Designing a minibinder against a bacterial protein tyrosine phosphatase

Target sequence: MKKILFVCLGNICRSPSAEAVFAAKAQAACYPVIVDSAGTGNWHVGEPPYGPMQQAAQRRGYDLSSLRARQITASDFEGFDLIVAMDEANLRDIERLRPSGSETPVTLMMSYAPETGERAVPDPYYTRDFDEALNLIEAAANGLLASLTN

Starting binder sequence: GRRELLRNDPEARREFEDAEREVFELGDEYAARKRAGEKLTGREKREYRAVIRRHKELVRFYFQ

This is the structural model for those sequences.
């Protein structure tokens, strides 16, 4: 069973949404998977997802309310088969944490939806556009699922 | 991280809160202008990116 970790900065907007969206799509496709999310910072550790993000996700049928922010640690490289970063800064921060000898792949979320032309999931904490982020996350989640089921 | 510094140093806390207020006020303003069909100037985009960068640097310092 694949174990996939989605990672952004604070673990209150993009990565908990990616976790919930991918879990829902994998379940609908009968693909057994373990998913989780984390942040590169500890800014919001212990907090639920950001209220406006929860509202935007809920309108699409995704319930984020039980998720709580945590910081990624070096042990996550052993605990997961794939780590997926929301943007290039996340990817760089994750790579700084990689233990010696770890070969766990770290990829960019938008690499799974090249048709969008987007290189990153924009941070809606700053853009204030939560639907834009969800549109991109859904497209990338479809592509990630396709890459795993081929 | 250095989050205890925010709890124990009023000047540090004010600096962080000021940076946070600035980025949210600009972000909400620019999102509203985008919804209204307006384009930001190159200078406005650069200014907003700088405000975001400053806030993220403070976040990194205190919380990473």
């Amino acid at each position: 069973m694949k174990k996939i970790l989605f990672v952004c900065l604070g673990n209150i907007c993009r990565s908990p949404s990616a976790e919930a969206v991918f879990a829902a799509k994998a379940q609908a496709a009968c693909y057994p998977v373990i998913v989780d999310s984390a942040g590169t910072g500890n800014w919001h550790v212990g907090e639920p997802p950001y209220g406006p993000m929860q509202q935007a996700a809920q309108r699409r049928g995704y319930d984020l309310s039980s998720l709580r922010a945590r910081q990624i640690t070096a042990s996550d490289f052993e605990g997961f088969d794939l780590i997926v970063a929301m943007d290039e800064a996340n990817l760089r921060d994750i790579e700084r944490l990689r233990p010696s000898g770890s070969e766990t792949p770290v990829t960019l979320m938008m690499s799974y939806a090249p048709e969008t032309g987007e290189r990153a999931v924009p941070d809606p904490y700053y853009t204030r556009d939560f639907d834009e982020a969800l549109n991109l996350i859904e497209a990338a989640a479809n592509g990630l699922l396709a890459s795993l089921t081929n | 991280g250095r989050r205890e510094l925010l709890r124990n140093d009023p000047e540090a806390r004010r600096e962080f809160e000021d940076a946070e207020r600035e980025v949210f006020e600009l972000g909400d303003e620019y999102a509203a202008r985008k919804r209204a069909g307006e384009k930001l100037t190159g200078r406005e985009k650069r200014e907003y990116r700088a405000v975001i960068r400053r806030h993220k640097e403070l976040v990194r310092f205190y919380f990473q």

The site on the phosphatase includes Y125, Y126, T127 and E132 in helices, and L9, N42, W43, Y50, R128 and D129 in loops. The binder has 64 residues and three helices, and initially meets the target mostly through helices 2 and 3. All structures and effects described here are computed, not measured. Each variant is compared with the working design, the best one so far. Residues belong to the binder unless marked as the target's.

1. Problem: V23 in helix 2 rests against target Y126, while F63 in helix 3 lies against target N42 and W43 and forms a backbone hydrogen bond with N42. What do V23F and F63Y do together? Solution: The modelled interface deteriorates sharply, and the variant is dropped. It has no reliable placement on the target. A phenyl ring may be too large for the valine's space, though the added hydroxyl at 63 could also contribute.

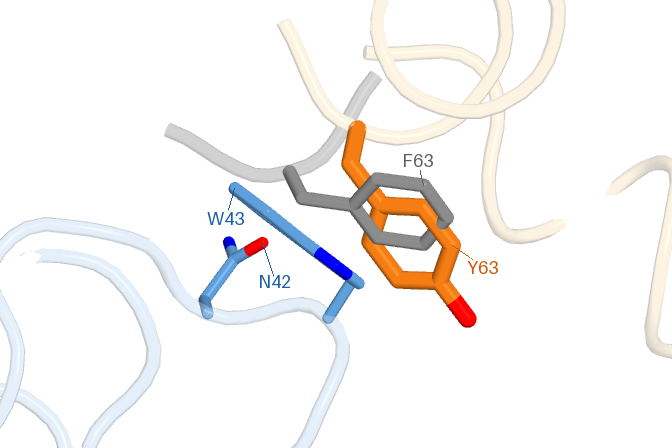
F63Y beside target N42 and W43, with the old side chain in gray, the new one in orange and target residues in blue. Throughout, dashed lines are the polar contacts of just the one model drawn; some don't hold up in repeat predictions, and the text doesn't count them.

2. Problem: G1, at the binder's tip, makes no lasting contact with the target. Does G1S matter? Solution: Predicted binding is essentially unchanged, and G1 stays. Serine makes no lasting contact either. F16 loses its packing against target W43, which suggests that this contact contributes little.

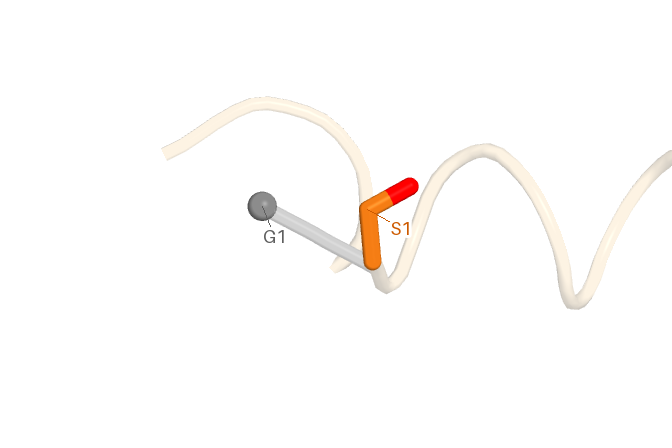
G1S, with the old binder overlaid on the new pose and no target residue near enough to draw.

3. Problem: R3 in helix 1 donates a hydrogen bond to the backbone of target N42. What follows from R3S? Solution: The modelled interface holds level, so the edit is not kept. The short serine loses the bond, while R60 gains a salt bridge to target D93 and comes near the like-charged target R96. The R3 bond appears dispensable.

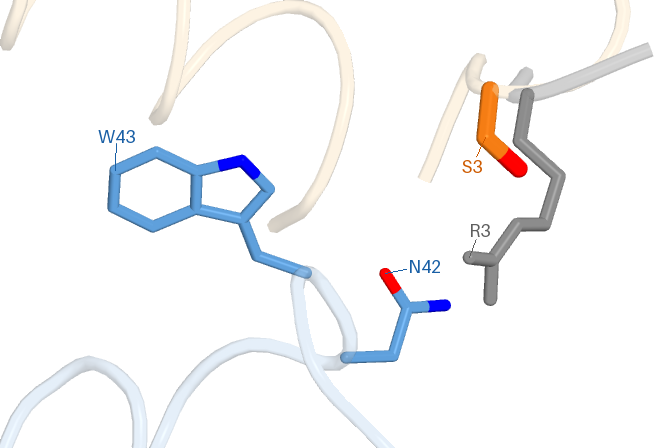
R3S with target N42 and W43.

4. Problem: D28 in helix 2 forms a salt bridge with target R128. How does D28Q fare? Solution: It is predicted to weaken binding, and D28 remains. Glutamine only grazes the arginine, and both F16 and H55 lose their packing against target W43. A longer polar side chain may fit poorly here while offering no charge attraction in return.

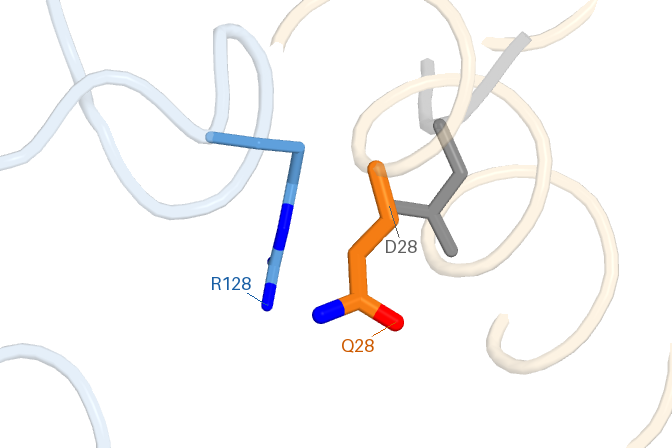
D28Q with target R128.

5. Problem: In helix 2, E20 brushes target W43 and Y125, and F24 lies against target Y125. What is the effect of E20Y with F24I? Solution: The variant is predicted to bind much more weakly and is discarded. No dependable pose emerges. Isoleucine may be a poor substitute for a flat ring beside the tyrosine, or the new ring at 20 may crowd the site; the two effects cannot be separated.

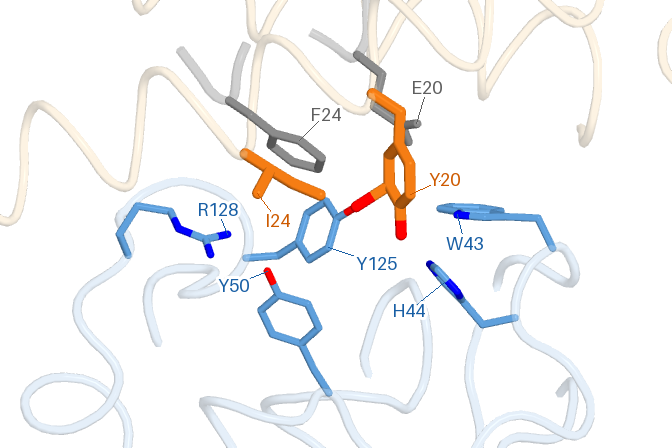
E20Y and F24I with target W43, H44, Y50, Y125 and R128.

6. Problem: V23 contacts target Y126, and A31, farther along helix 2, sits against target R128. What comes of V23I and A31G? Solution: Predicted binding stays about the same, leaving the working design as it is. Isoleucine still meets the tyrosine, while glycine loses its contact. V59 now reaches target L9, and R60 pairs with target D93 near target R96. Position 23 seems to have room for a slightly larger aliphatic side chain.

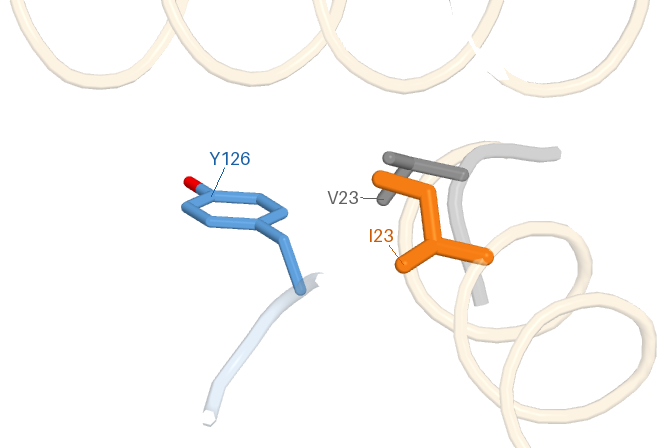
V23I with target Y126.

7. Problem: G27 in helix 2 lightly touches target Y126 and R128. H55 in helix 3 packs against target W43 and Y126 and hydrogen-bonds to that tyrosine. What happens with G27I and H55N? Solution: A large deterioration of the modelled interface rules this pair out. The binder's position becomes uncertain. Isoleucine adds bulk where glycine allows a close approach, and asparagine lacks histidine's ring, so either edit could be responsible.

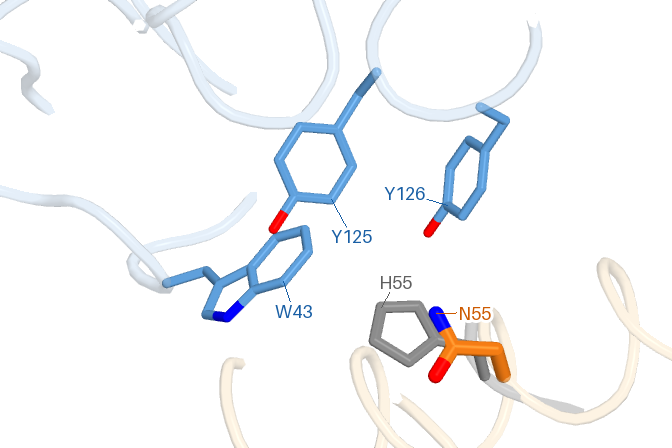
H55N with target W43, Y125 and Y126, the variant overlaid on the earlier design's pose.

8. Problem: H55 provides both packing against target W43 and Y126 and a hydrogen bond to the latter. What does H55P do on its own? Solution: Binding is predicted to weaken, and histidine is retained. The variant has no trustworthy pose. Proline cannot make the side-chain hydrogen bond and also tends to disrupt helices, so the loss may reflect both contact and fold.

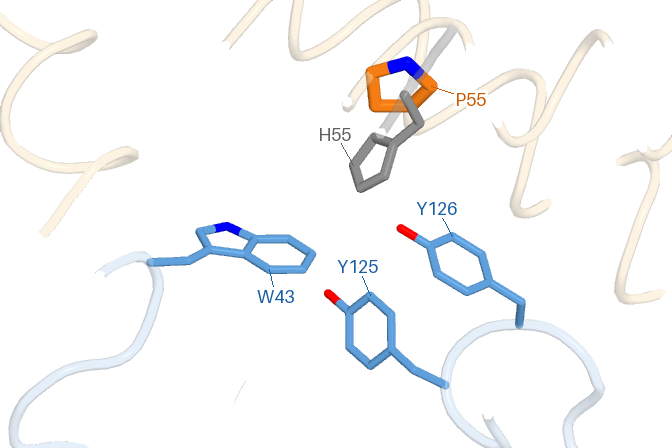
H55P with target W43, Y125 and Y126, the variant overlaid on the earlier design's pose.

9. Problem: Y48 in helix 3 hydrogen-bonds to the backbone of target Y126, and the terminal Q64 skims target L9, T40, G41 and D93. How do Y48F and Q64E change things? Solution: The modelled interface improves, and this becomes the working design. F48 only grazes target Y126, and E64 grazes target W43. Elsewhere, F24 gains packing against target Y126, and K34 forms salt bridges with target D129 and E132. R3 loses its bond to target N42, and F16 and H55 stop packing against target W43. The gain may come from helix 2 settling differently, but neither edit can be credited alone.

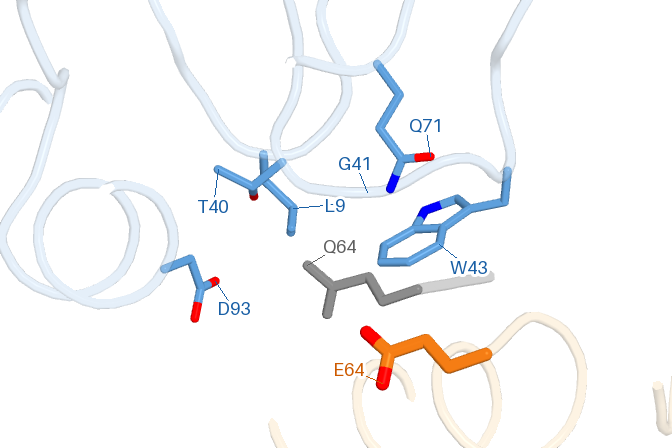
Q64E with target L9, T40, G41, W43, Q71 and D93.

10. Problem: F24 now lies against target Y125 and Y126, and F48 lightly touches target Y126. What results from F24M and F48L? Solution: This variant is predicted to bind more weakly, so both phenylalanines stay. The binder shifts, with M24 meeting target Y50 and L48 making no lasting contact. E20 gains a hydrogen bond to target Y125, but K34 loses its salt bridges. One or both rings probably help position the binder on the tyrosines.

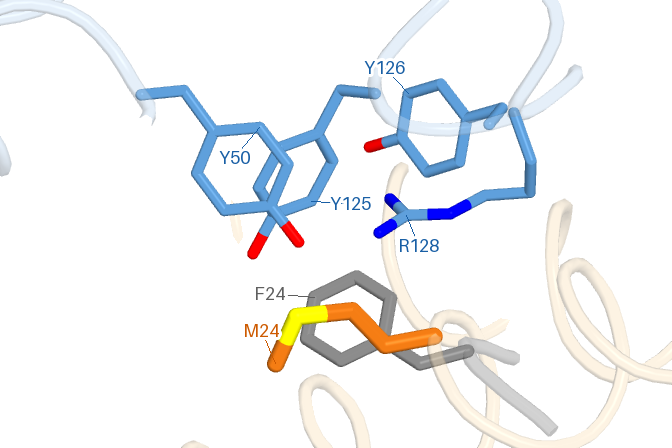
F24M with target Y50, Y125, Y126 and R128.

11. Problem: I52 in helix 3 rests on target Y126. What does I52V do? Solution: The modelled interface is about as good as before, and the edit is not adopted here. Valine keeps the contact, and F48 now packs against the same tyrosine. The smaller branched side chain apparently supplies enough nonpolar surface.

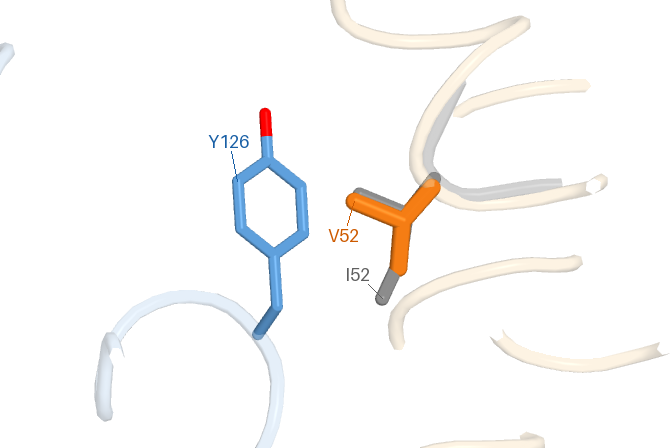
I52V with target Y126.

12. Problem: V23 in helix 2 and K56 in helix 3 both lie against target Y126. How does the design respond to V23W and K56I? Solution: The pair is predicted to weaken binding greatly and is set aside. No reliable pose is found. As with phenylalanine, a large ring at 23 may crowd the tyrosine, although replacing lysine's long, flexible chain could also matter.

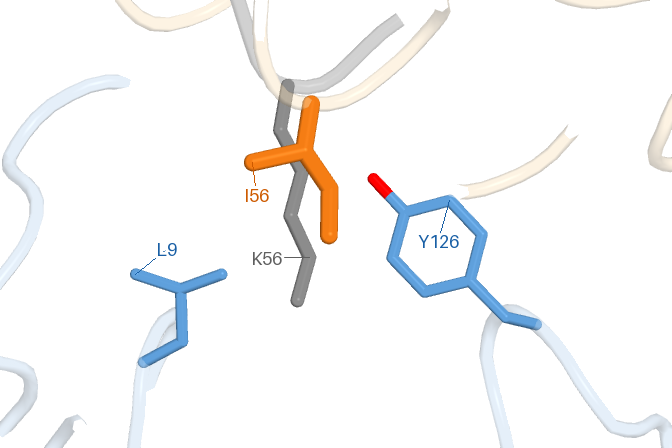
K56I with target L9 and Y126.

13. Problem: D28 still forms its salt bridge with target R128. What is the effect of D28A? Solution: The edit is predicted to strengthen binding and is carried forward. Alanine only brushes the arginine, while F48 gains packing against target Y126. The salt bridge is therefore not required in this design. Given the loss with glutamine in an earlier background, a small, helix-favoring side chain may simply fit better here.

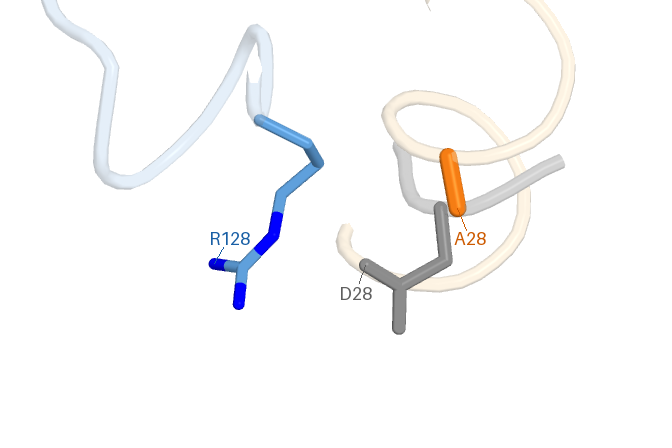
D28A with target R128.

14. Problem: E20 just reaches target Y125, and F61 in helix 3 has no lasting target contact. What do E20Q and F61Y bring? Solution: There is no appreciable change in predicted binding, and neither is kept. Q20 grazes the same tyrosine, and Y61 stays out of contact. Both positions seem peripheral enough to accept conservative edits.

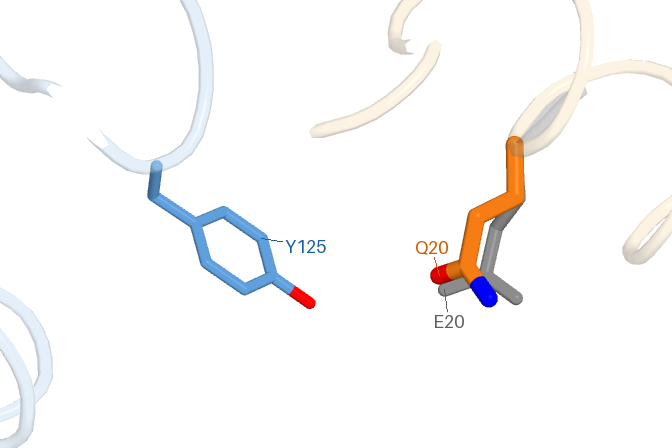
E20Q with target Y125.

15. Problem: E4 in helix 1 makes no lasting target contact, while F63 lies against target W43. What follows from E4I and F63L? Solution: The variant is predicted to bind more tightly and becomes the working design. L63 keeps the tryptophan contact, and I4 remains off the interface. Leucine may fit the indole ring better, or I4 may act indirectly; the contacts do not explain the gain.

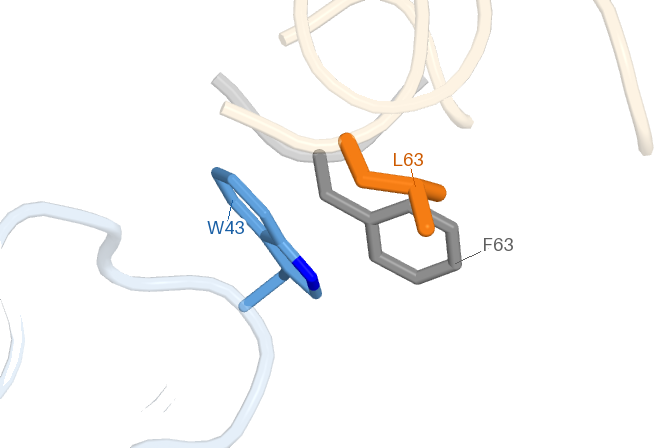
F63L with target W43.

16. Problem: V23 contacts target Y126, and F24 contacts both target Y125 and Y126. What happens with V23R and F24Y? Solution: The modelled interface deteriorates severely, and the working design stands. The variant cannot be placed with confidence. Arginine brings length and charge into a nonpolar contact, consistent with limited room at 23, but the hydroxyl at 24 may share the blame.

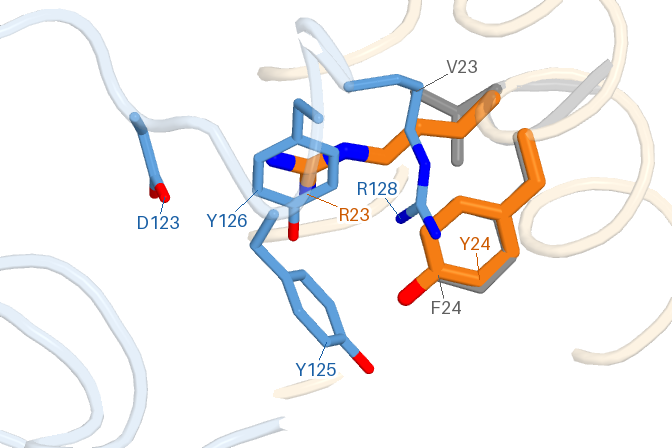
V23R and F24Y with target D123, Y125, Y126 and R128, the variant overlaid on the earlier design's pose.

17. Problem: I52 lies against the ring of target Y126. How does I52N fare? Solution: Predicted binding weakens drastically, so isoleucine stays. No convincing pose remains. Since the similarly sized valine is tolerated, polarity is the likely cause: an amide is costly to bury without hydrogen-bond partners, and asparagine also favors helices less than isoleucine does.

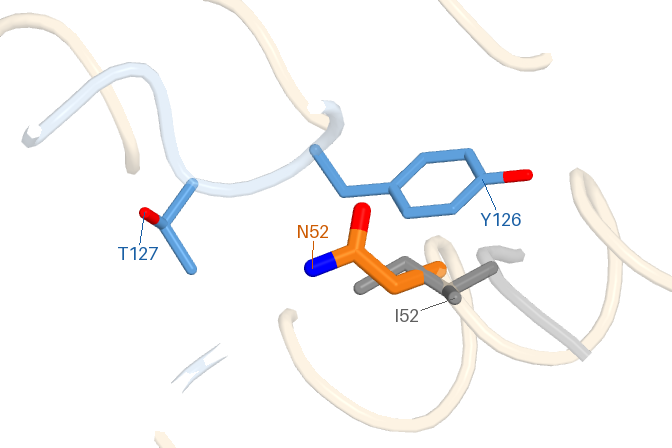
I52N with target Y126 and T127, the variant overlaid on the earlier design's pose.

18. Problem: A31 sits against target R128, and I52 against target Y126. What do A31S and I52V do together? Solution: The modelled interface improves, and both edits join the working design. S31 hydrogen-bonds to the backbone of target T127, and V52 keeps the tyrosine contact. A28 now packs against target R128, and R35 takes over from K34 in pairing with target D129. Because I52V alone is neutral in an earlier background, serine's small, well-placed hydroxyl is the likelier source of the gain.

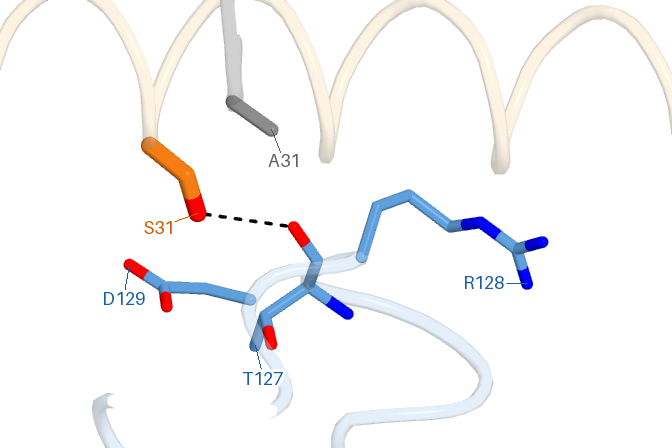
A31S with target T127, R128 and D129.

19. Problem: R35 in helix 2 forms a salt bridge with target D129. What does R35K do? Solution: The binder is predicted to bind more weakly, and arginine is retained. Lysine scarcely reaches the aspartate. F24 and A28 lose their packing against target R128, and S31 loses its hydrogen bond, although F24 regains target Y126. Arginine's longer reach and broad charged group probably help hold this stretch of helix in place.

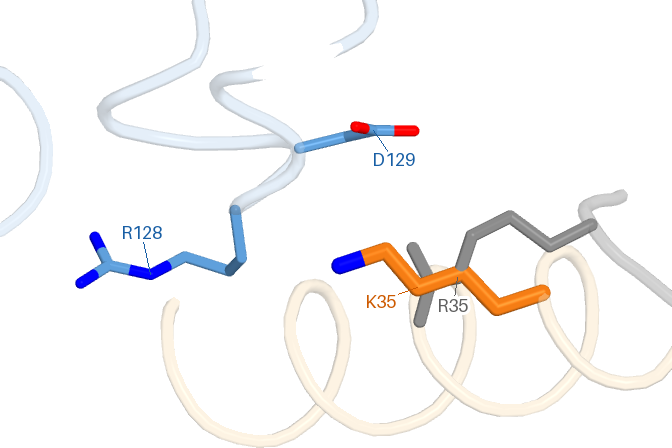
R35K with target R128 and D129.

The best design overall is variant 18, which carries E4I, D28A, A31S, Y48F, I52V, F63L and Q64E. Its modelled interface is confidently placed and greatly improved over the start.

Final binder sequence: GRRILLRNDPEARREFEDAEREVFELGAEYSARKRAGEKLTGREKREFRAVVRRHKELVRFYLE

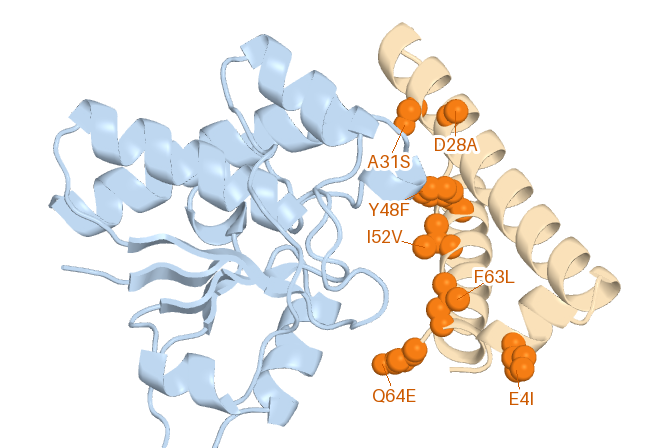
The final complex, with the target in pale blue, the binder in pale orange and the side chains that differ from the start as orange spheres.

The predictions favor a binder that surrounds target Y126 with V23, F48, V52, H55 and K56. Position 23 suits a compact aliphatic side chain, and 52 needs a nonpolar one such as valine or isoleucine. Histidine at 55 offers both packing and a hydrogen bond. Phenylalanine is favored at 24, against target Y125 and R128, although its replacements all come with a second edit.

Along target T127 to E132, the predictions favor small side chains followed by long basic ones: alanine at 28 against target R128, serine at 31 for the target T127 backbone, lysine at 34 for target E132 and arginine at 35 for target D129. At the other end of the site, V59, R60, L63 and E64 cover target W43. The contacts made by R3 and F16 appear dispensable.

The single edits that the predictions advise against are glutamine at 28, lysine at 35, asparagine at 52 and proline at 55. Bulky side chains at 23 and 27 also look risky, though that evidence comes only from paired edits.